# Fitting a minibinder to a DUF7674 domain

A lone tryptophan sits on a helix at the binding site of our target, a DUF7674 domain-containing protein from Xanthocytophaga. Nearby are hydrophobic patches, charged side chains and an exposed strand. The starting minibinder has 66 residues, forming a short strand and two helices.

Target: MKSIIPLLALWQSVPSQSEKKKEIISQSDRENIYTLIQELADQTKVFALSYHFKDVRRCFMVAEDLLQHSDIQIRSAVSNVYLYSLSTLLDENNSLSSVLRSLLLPQLRKEYYRQLQASLP

Starting binder: SDEDGVEVDLSSLVRIFRAALRLFMEMIEDYEEDEEEDEEELERLYSFFIGLANRLLRIIRRAQNQ

A model of the two together, with the target as the first chain:
Amino acid sequence: MKSIIPLLALWQSVPSQSEKKKEIISQSDRENIYTLIQELADQTKVFALSYHFKDVRRCFMVAEDLLQHSDIQIRSAVSNVYLYSLSTLLDENNSLSSVLRSLLLPQLRKEYYRQLQASLP
Amino acid sequence: SDEDGVEVDLSSLVRIFRAALRLFMEMIEDYEEDEEEDEEELERLYSFFIGLANRLLRIIRRAQNQ
Repeated sequence: MKSIIPLLALWQSVPSQSEKKKEIISQSDRENIYTLIQELADQTKVFALSYHFKDVRRCFMVAEDLLQHSDIQIRSAVSNVYLYSLSTLLDENNSLSSVLRSLLLPQLRKEYYRQLQASLP
Repeated sequence: SDEDGVEVDLSSLVRIFRAALRLFMEMIEDYEEDEEEDEEELERLYSFFIGLANRLLRIIRRAQNQ
């Protein structure tokens, strides 16, 4: 069993969320954020293929929160990276894909079907 | 090139960071209740989420130092 002490240290190191200030980040750091979101999508797919639906739901809740409350850069990463990557499982026509689609939360679901319709002839 | 920096709300970066940590803490609680846990999988999840959080923290700190 892993100790929670390193997690507590990380929680205490996070800046205050009350700072509502736009910052400029490098293009390299923008790419780093996209990579991190891709990694979260990959981990969500691992959970899905392992039928760990409680953890899939948790990942979807994170993505939903980001779509709802984050700026355009983060919302774009969730839409174009996270959901796009997950579409390979969501688009299938089987029992797994049916369960996964049922776990989509409102904003994530809306964006998924918007992307699906945009990709159809 | 770094000449085209982009605007981002600091609160959005912090939100991702906190969400990632909360996600992992919830997973740990479930695994501790399940006596059939796969220790190697838990170690991989720990490394994944802690690594993700640290990388986000570095981005946040760089943004604050501009």

Every structure and binding effect here is computed, not measured. Swaps always change the binder, and the partners they touch belong to the target.

## 1. p.Glu7Leu + p.Arg55Glu + p.Gln64Glu

Binder Glu7 lies against target Lys22 and Ile24, Arg55 forms a salt bridge with Glu39, and Gln64 touches Pro15. What happens when all three change charge?

The modelled interaction gets much weaker, with no reliable placement of the binder. Glu55 may repel target Glu39, though the other swaps could contribute.

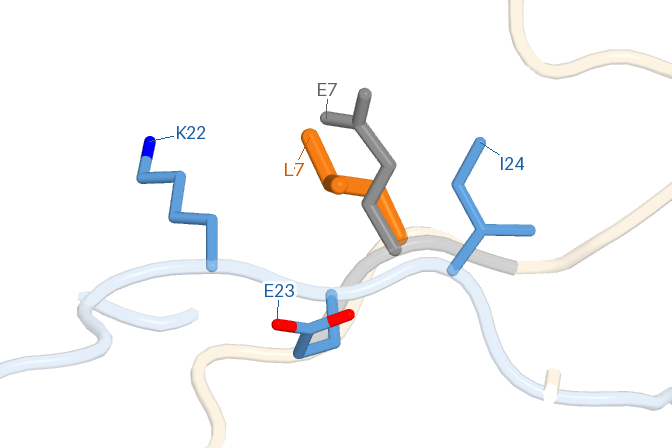
The p.Glu7Leu swap near target Lys22 and Ile24, with the old side chain gray, the new one orange and target residues blue. Each close-up shows one of several predicted models, with close polar atoms joined by dashes; only those that persist from model to model count as bonds in the text.

## 2. p.Met27Tyr + p.Ala53Asp + p.Arg55Pro

Binder Met27 contacts target Phe47 and Asp55, Ala53 grazes Leu10, and Arg55 meets Leu36 and Glu39. How do the helices take these replacements?

The modelled interaction weakens sharply, and the pose becomes uncertain. Proline probably disrupts the second helix, while aspartate brings charge beside a hydrophobic side chain.

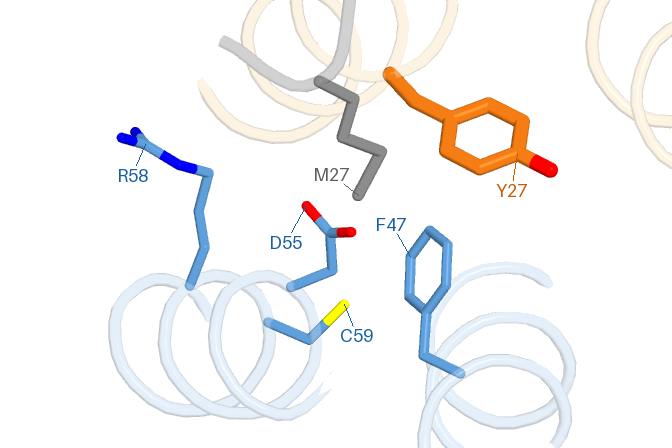
The p.Met27Tyr swap beside target Phe47 and Asp55.

## 3. p.Ser1His + p.Asp9Lys + p.Leu13Ile + p.Arg18His

Binder Ser1 has no steady partner, Asp9 pairs with target Lys22, Leu13 touches Ile33, and Arg18 rests on Trp11. What follows from changing them together?

A much weaker modelled interaction follows. Ile13 adds Ile25, but His18 only brushes Trp11 and Lys9 loses the salt bridge. Binder Val8 replaces Val6 as the backbone partner of target Ile25, suggesting that the strand has slipped.

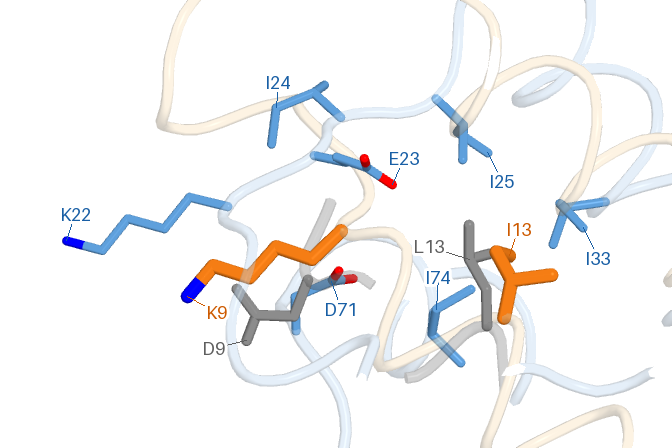
The p.Asp9Lys and p.Leu13Ile swaps near target Lys22, Ile25 and Ile33.

## 4. p.Ser12Leu + p.Met25Ile + p.Met27Tyr + p.Phe48Tyr

Binder Ser12 hydrogen-bonds to the backbone of target Asp71. Met25 touches Trp11, Met27 meets Phe47 and Asp55, and Phe48 lies along Glu39 and Gln43. Do the new shapes fit?

The modelled interaction is far weaker, with no dependable pose. Leucine cannot supply serine's side-chain hydrogen bond. Tyr27 is also suspect, having appeared in design 2, but neither swap is isolated.

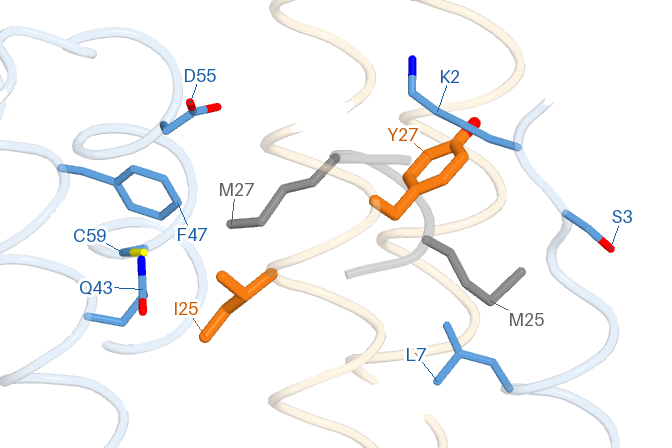
The p.Met27Tyr and p.Met25Ile swaps near target Leu7, Phe47 and Asp55.

## 5. p.Phe24Tyr + p.Leu57Ala + p.Gln66Asn

Binder Phe24 rests on target Leu7, Leu57 skims Leu10 and Ser13, and Gln66 brushes Ile24 and Ile25. What do an added hydroxyl and two shorter side chains do?

They strengthen the modelled interaction, making this the best design so far. Tyr24 keeps Leu7, Ala57 and Asn66 touch only lightly, and binder Leu10 gains target Pro15 and Glu23. Trimming position 57 may let the binder settle differently.

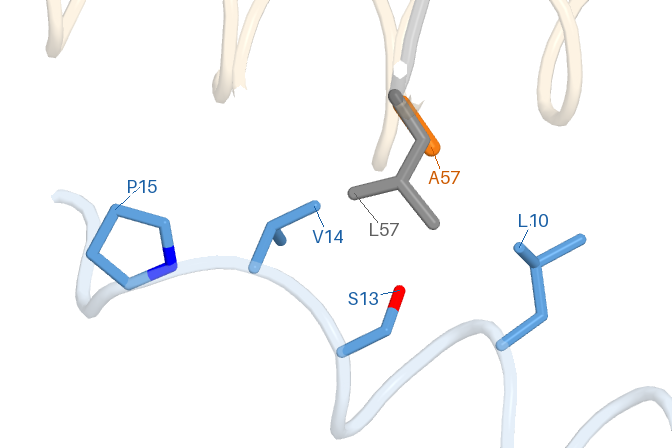
The p.Leu57Ala swap beside target Leu10, Ser13 and Val14.

## 6. p.Phe49Gln + p.Ala63Val

In the second helix, binder Phe49 meets target Phe47 and Ala63 touches Glu23. How do glutamine and valine compare?

The modelled interaction becomes much weaker, and no trustworthy pose emerges. Losing the contact between aromatic rings is a plausible cause; valine also suits helices less than alanine.

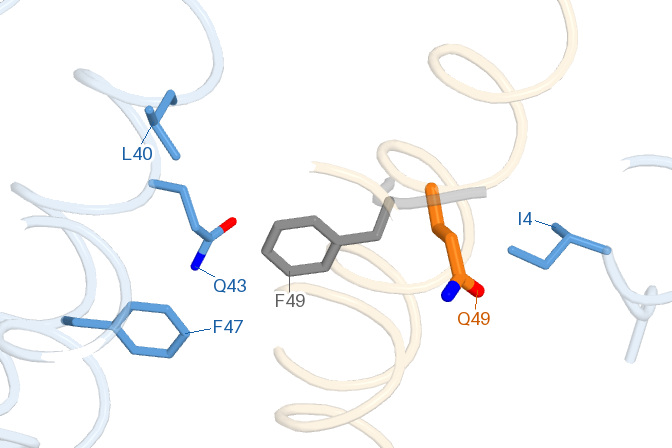
The p.Phe49Gln swap near target Leu40, Gln43 and Phe47.

## 7. p.Val8Ile + p.Leu52Phe

Binder Val8 bonds to the backbone of target Glu23 and touches Ile25, while Leu52 contacts Leu36. Is there room for larger hydrophobic groups?

The modelled interaction gets stronger, and both swaps are carried forward. Ile8 keeps the strand pairing and reaches Gln73 and Ile74; Phe52 stays on Leu36. Fuller packing may outweigh the lost salt bridge between binder Asp9 and target Lys22.

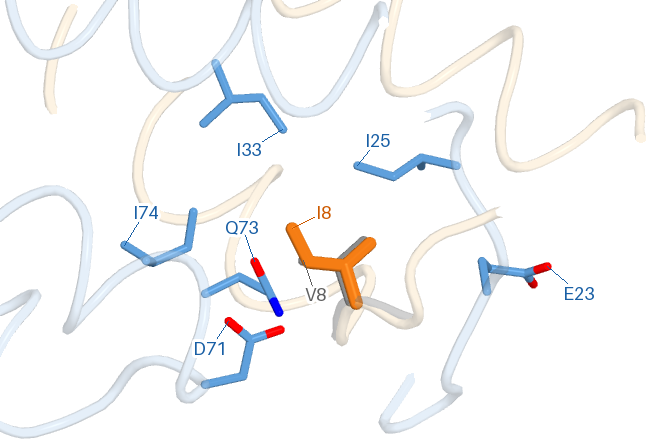
The p.Val8Ile swap among target Ile25, Gln73 and Ile74.

## 8. p.Val6Gln + p.Glu32Met

Binder Val6 pairs with the backbone of target Ile25 and touches Arg30 and Gln73. Glu32 contacts Met1. What if one position turns polar and the other hydrophobic?

The result is a weaker modelled interaction. Met32 keeps its partner, but Gln6 retains only the backbone bond. Valine's branched shape probably suits this strand better.

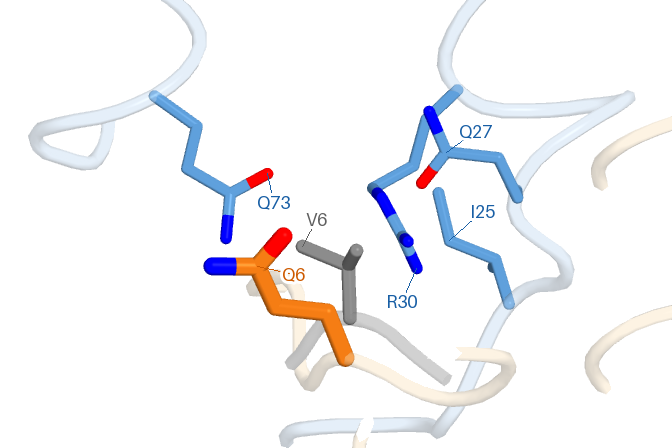
The p.Val6Gln swap near target Ile25, Arg30 and Gln73.

## 9. p.Arg18Met + p.Met27Val + p.Glu43Asp + p.Phe48Lys

Binder Arg18 bonds to the backbone of target Trp11 and Pro15. Met27 touches Phe47 and Asp55, Glu43 pairs with Lys2, and Phe48 covers Glu39, Leu40 and Gln43. Can the replacements do these jobs?

The modelled interaction weakens. Val27 and Asp43 keep their partners, but Met18 loses the hydrogen bonds and Lys48 trades packing for a bond to Gln43. Those losses are the likelier causes.

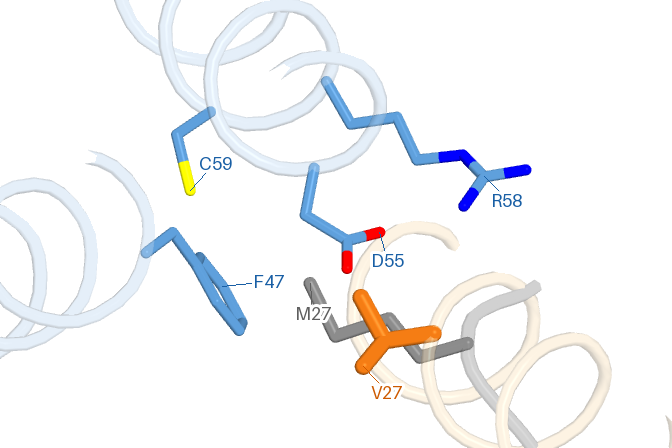
The p.Met27Val swap beside target Phe47 and Asp55.

## 10. p.Leu21Met + p.Gln64Leu

Binder Leu21 leans on target Trp11, and Gln64 on Pro15. What difference do methionine and leucine make?

The modelled interaction is about unchanged, so design 7 remains the best so far. Met21 adds Leu7 and Leu10, and Leu64 keeps Pro15. Extra contacts do not guarantee a predicted gain.

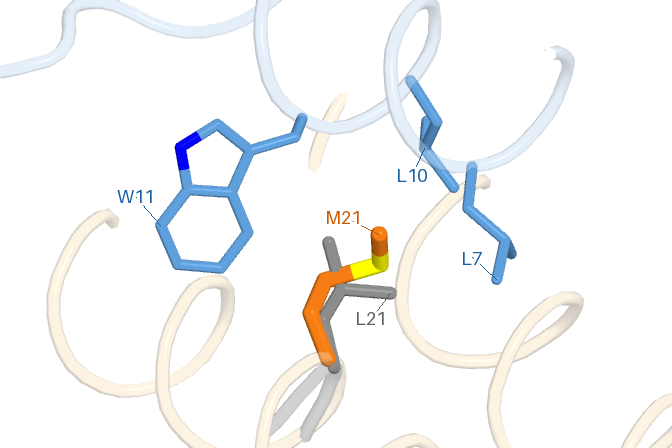
The p.Leu21Met swap among target Leu7, Leu10 and Trp11.

## 11. p.Asp4His + p.Arg18Trp + p.Ile59Tyr

Binder Asp4 grazes target Gln27, Arg18 bonds to the backbone around Trp11, and Ile59 contacts Asp29 and Ile33. How will rings fare here?

The modelled interaction is far weaker and the placement unreliable. Tyr59 may crowd the target helix, and Trp18 is unlikely to reproduce arginine's hydrogen bonds.

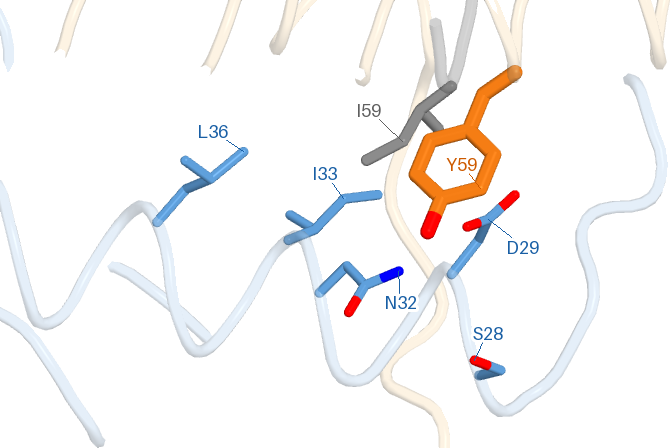
The p.Ile59Tyr swap, overlaid on the earlier design's pose, near target Asp29, Asn32 and Ile33.

## 12. p.Ser12Phe + p.Glu26Arg + p.Leu56Ile

Binder Ser12 sits against target Ser70 and Asp71, Glu26 pairs with Arg58, and Leu56 touches Leu36. What comes of altering size, charge and branching?

The modelled interaction weakens greatly, leaving the pose unresolved. Arg26 would face another positive charge, and Phe12, like leucine earlier, may be too bulky for the target loop.

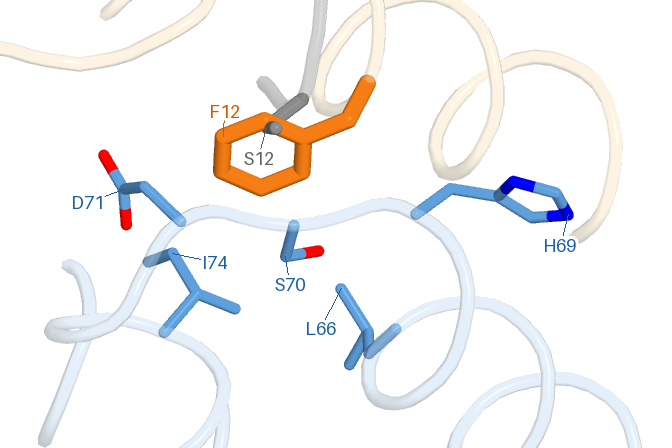
The p.Ser12Phe swap beside target Ser70 and Asp71.

## 13. p.Phe17Gln + p.Arg18Phe + p.Phe48Asp + p.Ile50Met

Binder Phe17 covers target Leu10, Trp11 and Val14, with Arg18 also on Trp11. Phe48 spans Glu39, Leu40 and Gln43, and Ile50 touches Leu7. Can the aromatic rings be redistributed?

This gives a much weaker modelled interaction. Met50 keeps Leu7 and Phe18 touches Trp11 and Val14, but without hydrogen bonds. Gln17 retains only Val14 and Asp48 has no steady partner, so lost hydrophobic cover probably matters.

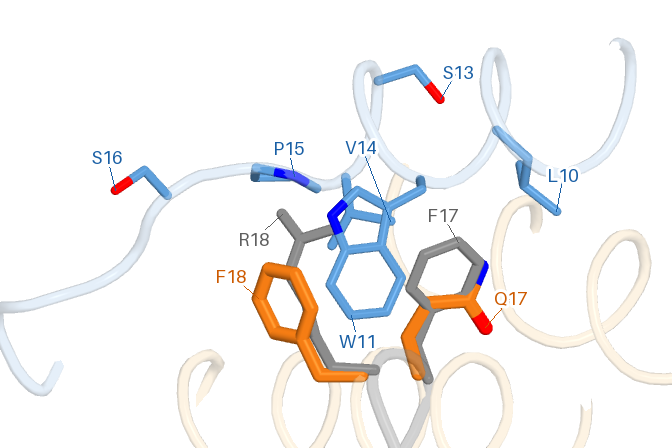
The p.Arg18Phe and p.Phe17Gln swaps around target Leu10, Trp11 and Val14.

## 14. p.Tyr24Val + p.Asp30Glu

Binder Tyr24 contacts target Leu7, while Asp30 pairs with Arg58 near the like-charged Asp55. What do a smaller hydrophobic group and a longer acid bring?

The modelled interaction gets weaker. Val24 still touches Leu7 and Glu30 adds a salt bridge to Lys54, so their contacts leave the decline unexplained.

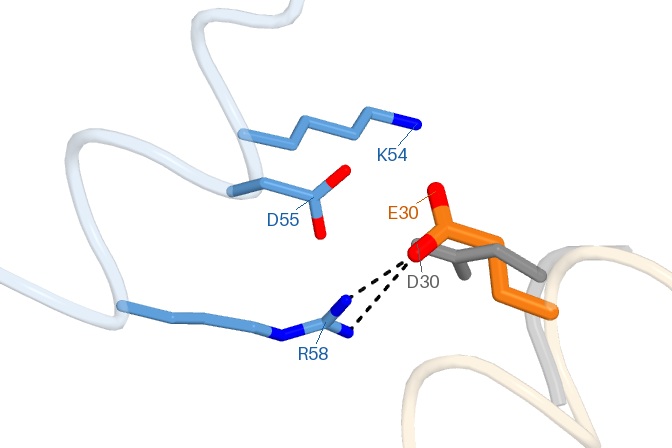
The p.Asp30Glu swap near target Lys54, Asp55 and Arg58.

## 15. p.Glu3Pro + p.Ile16Leu + p.Glu32Ser

Binder Glu3 brushes target Gln27, Ile16 meets Leu66 and Ile74, and Glu32 touches Met1. How much do these side chains matter?

The modelled interaction holds about steady, and the swaps are not kept. Leu16 exchanges Ile74 for Ile37, perhaps an even trade. Pro3 and Ser32 lack steady partners, suggesting that those positions contribute little.

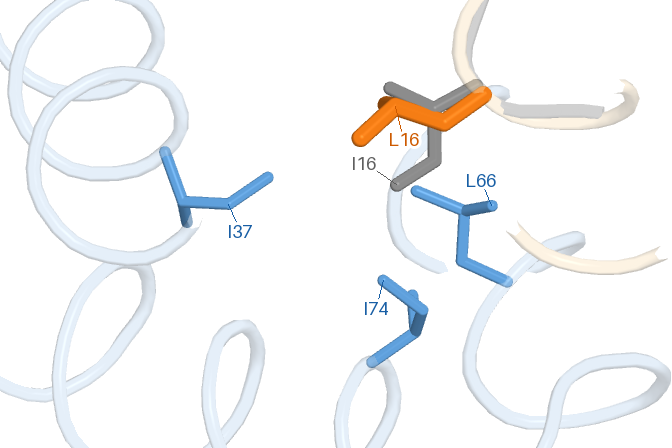
The p.Ile16Leu swap among target Ile37, Leu66 and Ile74.

## 16. p.Ile16Phe + p.Met27Val + p.Tyr31Trp + p.Ala53Leu

Binder Ile16 contacts target Leu66 and Ile74, Met27 meets Phe47 and Asp55, Tyr31 touches Met1, and Ala53 touches Leu10. What if three grow and one shrinks?

The modelled interaction strengthens, giving a new best design so far. Phe16 spans Ile37, Leu66 and Ile74, and Leu53 reaches Leu7. Val27 gives up Phe47, while Trp31 packs against Phe47 and His52 and hydrogen-bonds to Asp55. Valine may make room for tryptophan, but no swap earns the credit alone.

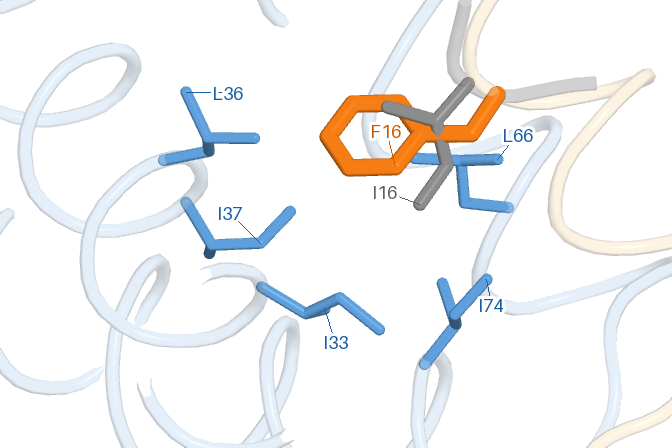
The p.Ile16Phe swap among target Ile37, Leu66 and Ile74.

## 17. p.Val14Ile + p.Ile59Leu

Binder Val14 touches the target's own Val14, and Ile59 lies along Asp29, Asn32 and Ile33. Do close chemical relatives change anything?

There is little change in the modelled interaction, so design 16 stays. Ile14 shifts to Pro15, and Leu59 keeps Asn32 and Ile33. Both positions seem to tolerate similar aliphatic groups.

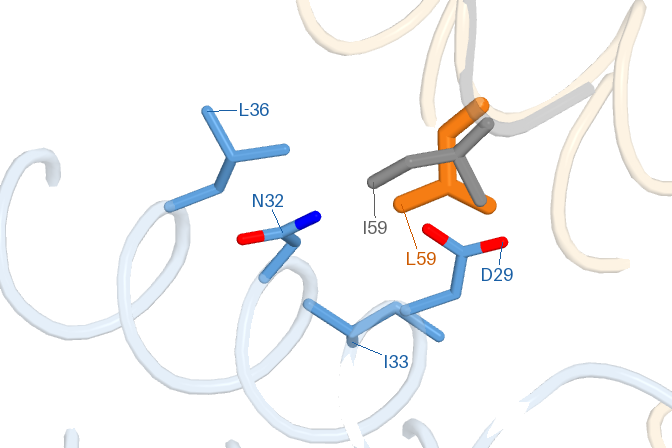
The p.Ile59Leu swap near target Asp29, Asn32 and Ile33.

## 18. p.Glu29Val + p.Glu43Asp + p.Tyr46Asp + p.Asn66Phe

Binder Glu29 has no steady partner, Glu43 and Tyr46 meet target Lys2, and Asn66 skims Glu23 and Ile24. What does reworking these edges do?

The modelled interaction stays about level, and the swaps are dropped. Asp43 preserves the salt bridge, Asp46 loses contact, Val29 grazes Met1 and Phe66 rests on Ile24. Small gains and losses may cancel.

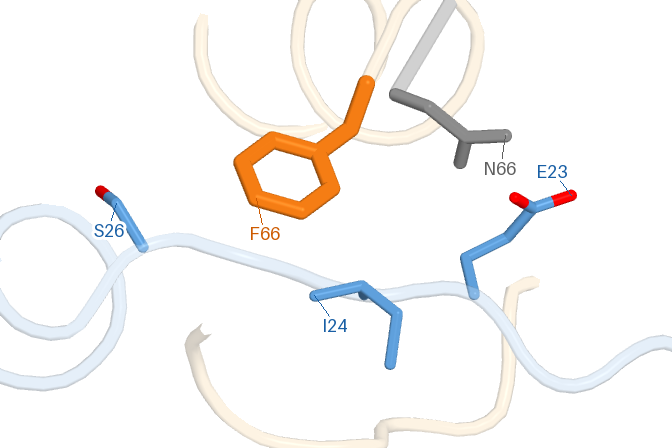
The p.Asn66Phe swap beside target Glu23 and Ile24.

## 19. p.Glu32Asp + p.Leu45Gly + p.Ile59Gln + p.Arg62Lys

Binder Glu32 touches target Met1, Leu45 covers Gln43 and Phe47, Ile59 spans Asp29, Asn32 and Ile33, and Arg62 pairs with Asp29. How do smaller or more polar residues fare?

The modelled interaction gets much weaker. Lys62 keeps the salt bridge, but Asp32 and Gly45 lose their partners and Gln59 retains only Asn32. Lost hydrophobic packing and glycine's helix-loosening tendency are likely contributors.

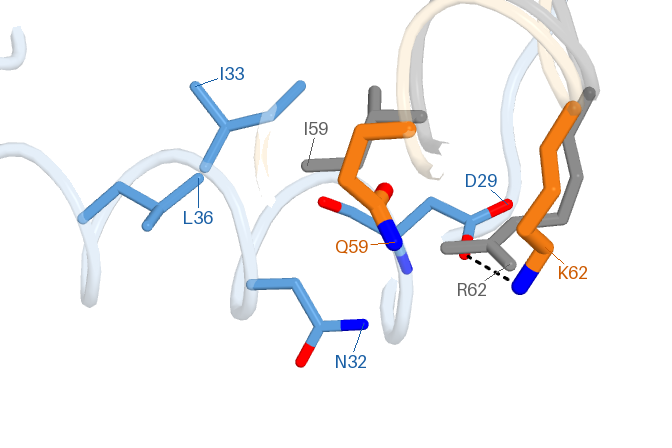
The p.Ile59Gln and p.Arg62Lys swaps near target Asp29, Asn32 and Ile33.

## What does this target want?

Design 16, which inherits the swaps of designs 5 and 7, is best overall, with a confidently modelled interaction far stronger than the start's.

Final binder: SDEDGVEIDLSSLVRFFRAALRLYMEVIEDWEEDEEEDEEELERLYSFFIGFLNRLARIIRRAQNN

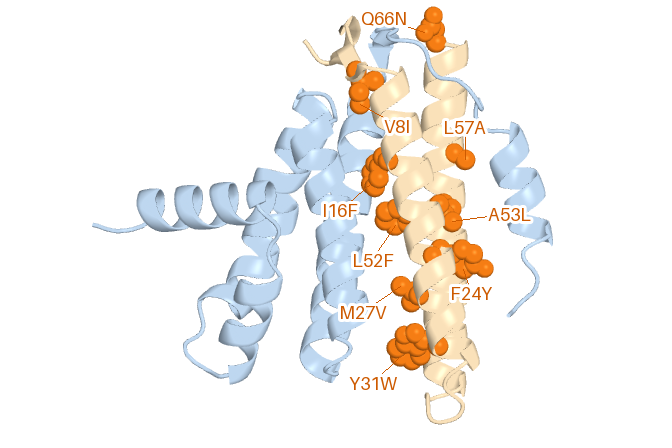
The final complex, with the target pale blue, the binder pale orange and changed side chains as orange spheres.

Because swaps came in groups, individual preferences remain inferences. The predictions favor branched hydrophobic residues at binder positions 6 and 8, on a strand paired with target Glu23 and Ile25. They favor aromatic residues at 16 against target Ile37, Leu66 and Ile74, at 17 against Trp11, at 24 against Leu7, at 31 against Phe47 and at 48 against Glu39 and Gln43. Hydrophobic groups suit positions 45, 49, 52, 53 and 59 along the second helix.

Among polar contacts, the predictions favor a small Ser12 beside target Asp71, Arg18 bonding to the backbone near Trp11, acids at 26 and 30 facing Arg58, and positive charges at 55 and 62 facing Glu39 and Asp29. They argue against reversing charges in salt bridges, bulk at 12, tyrosine at 27 or 59, polar replacements for packed hydrophobic residues, and proline or glycine within the second helix.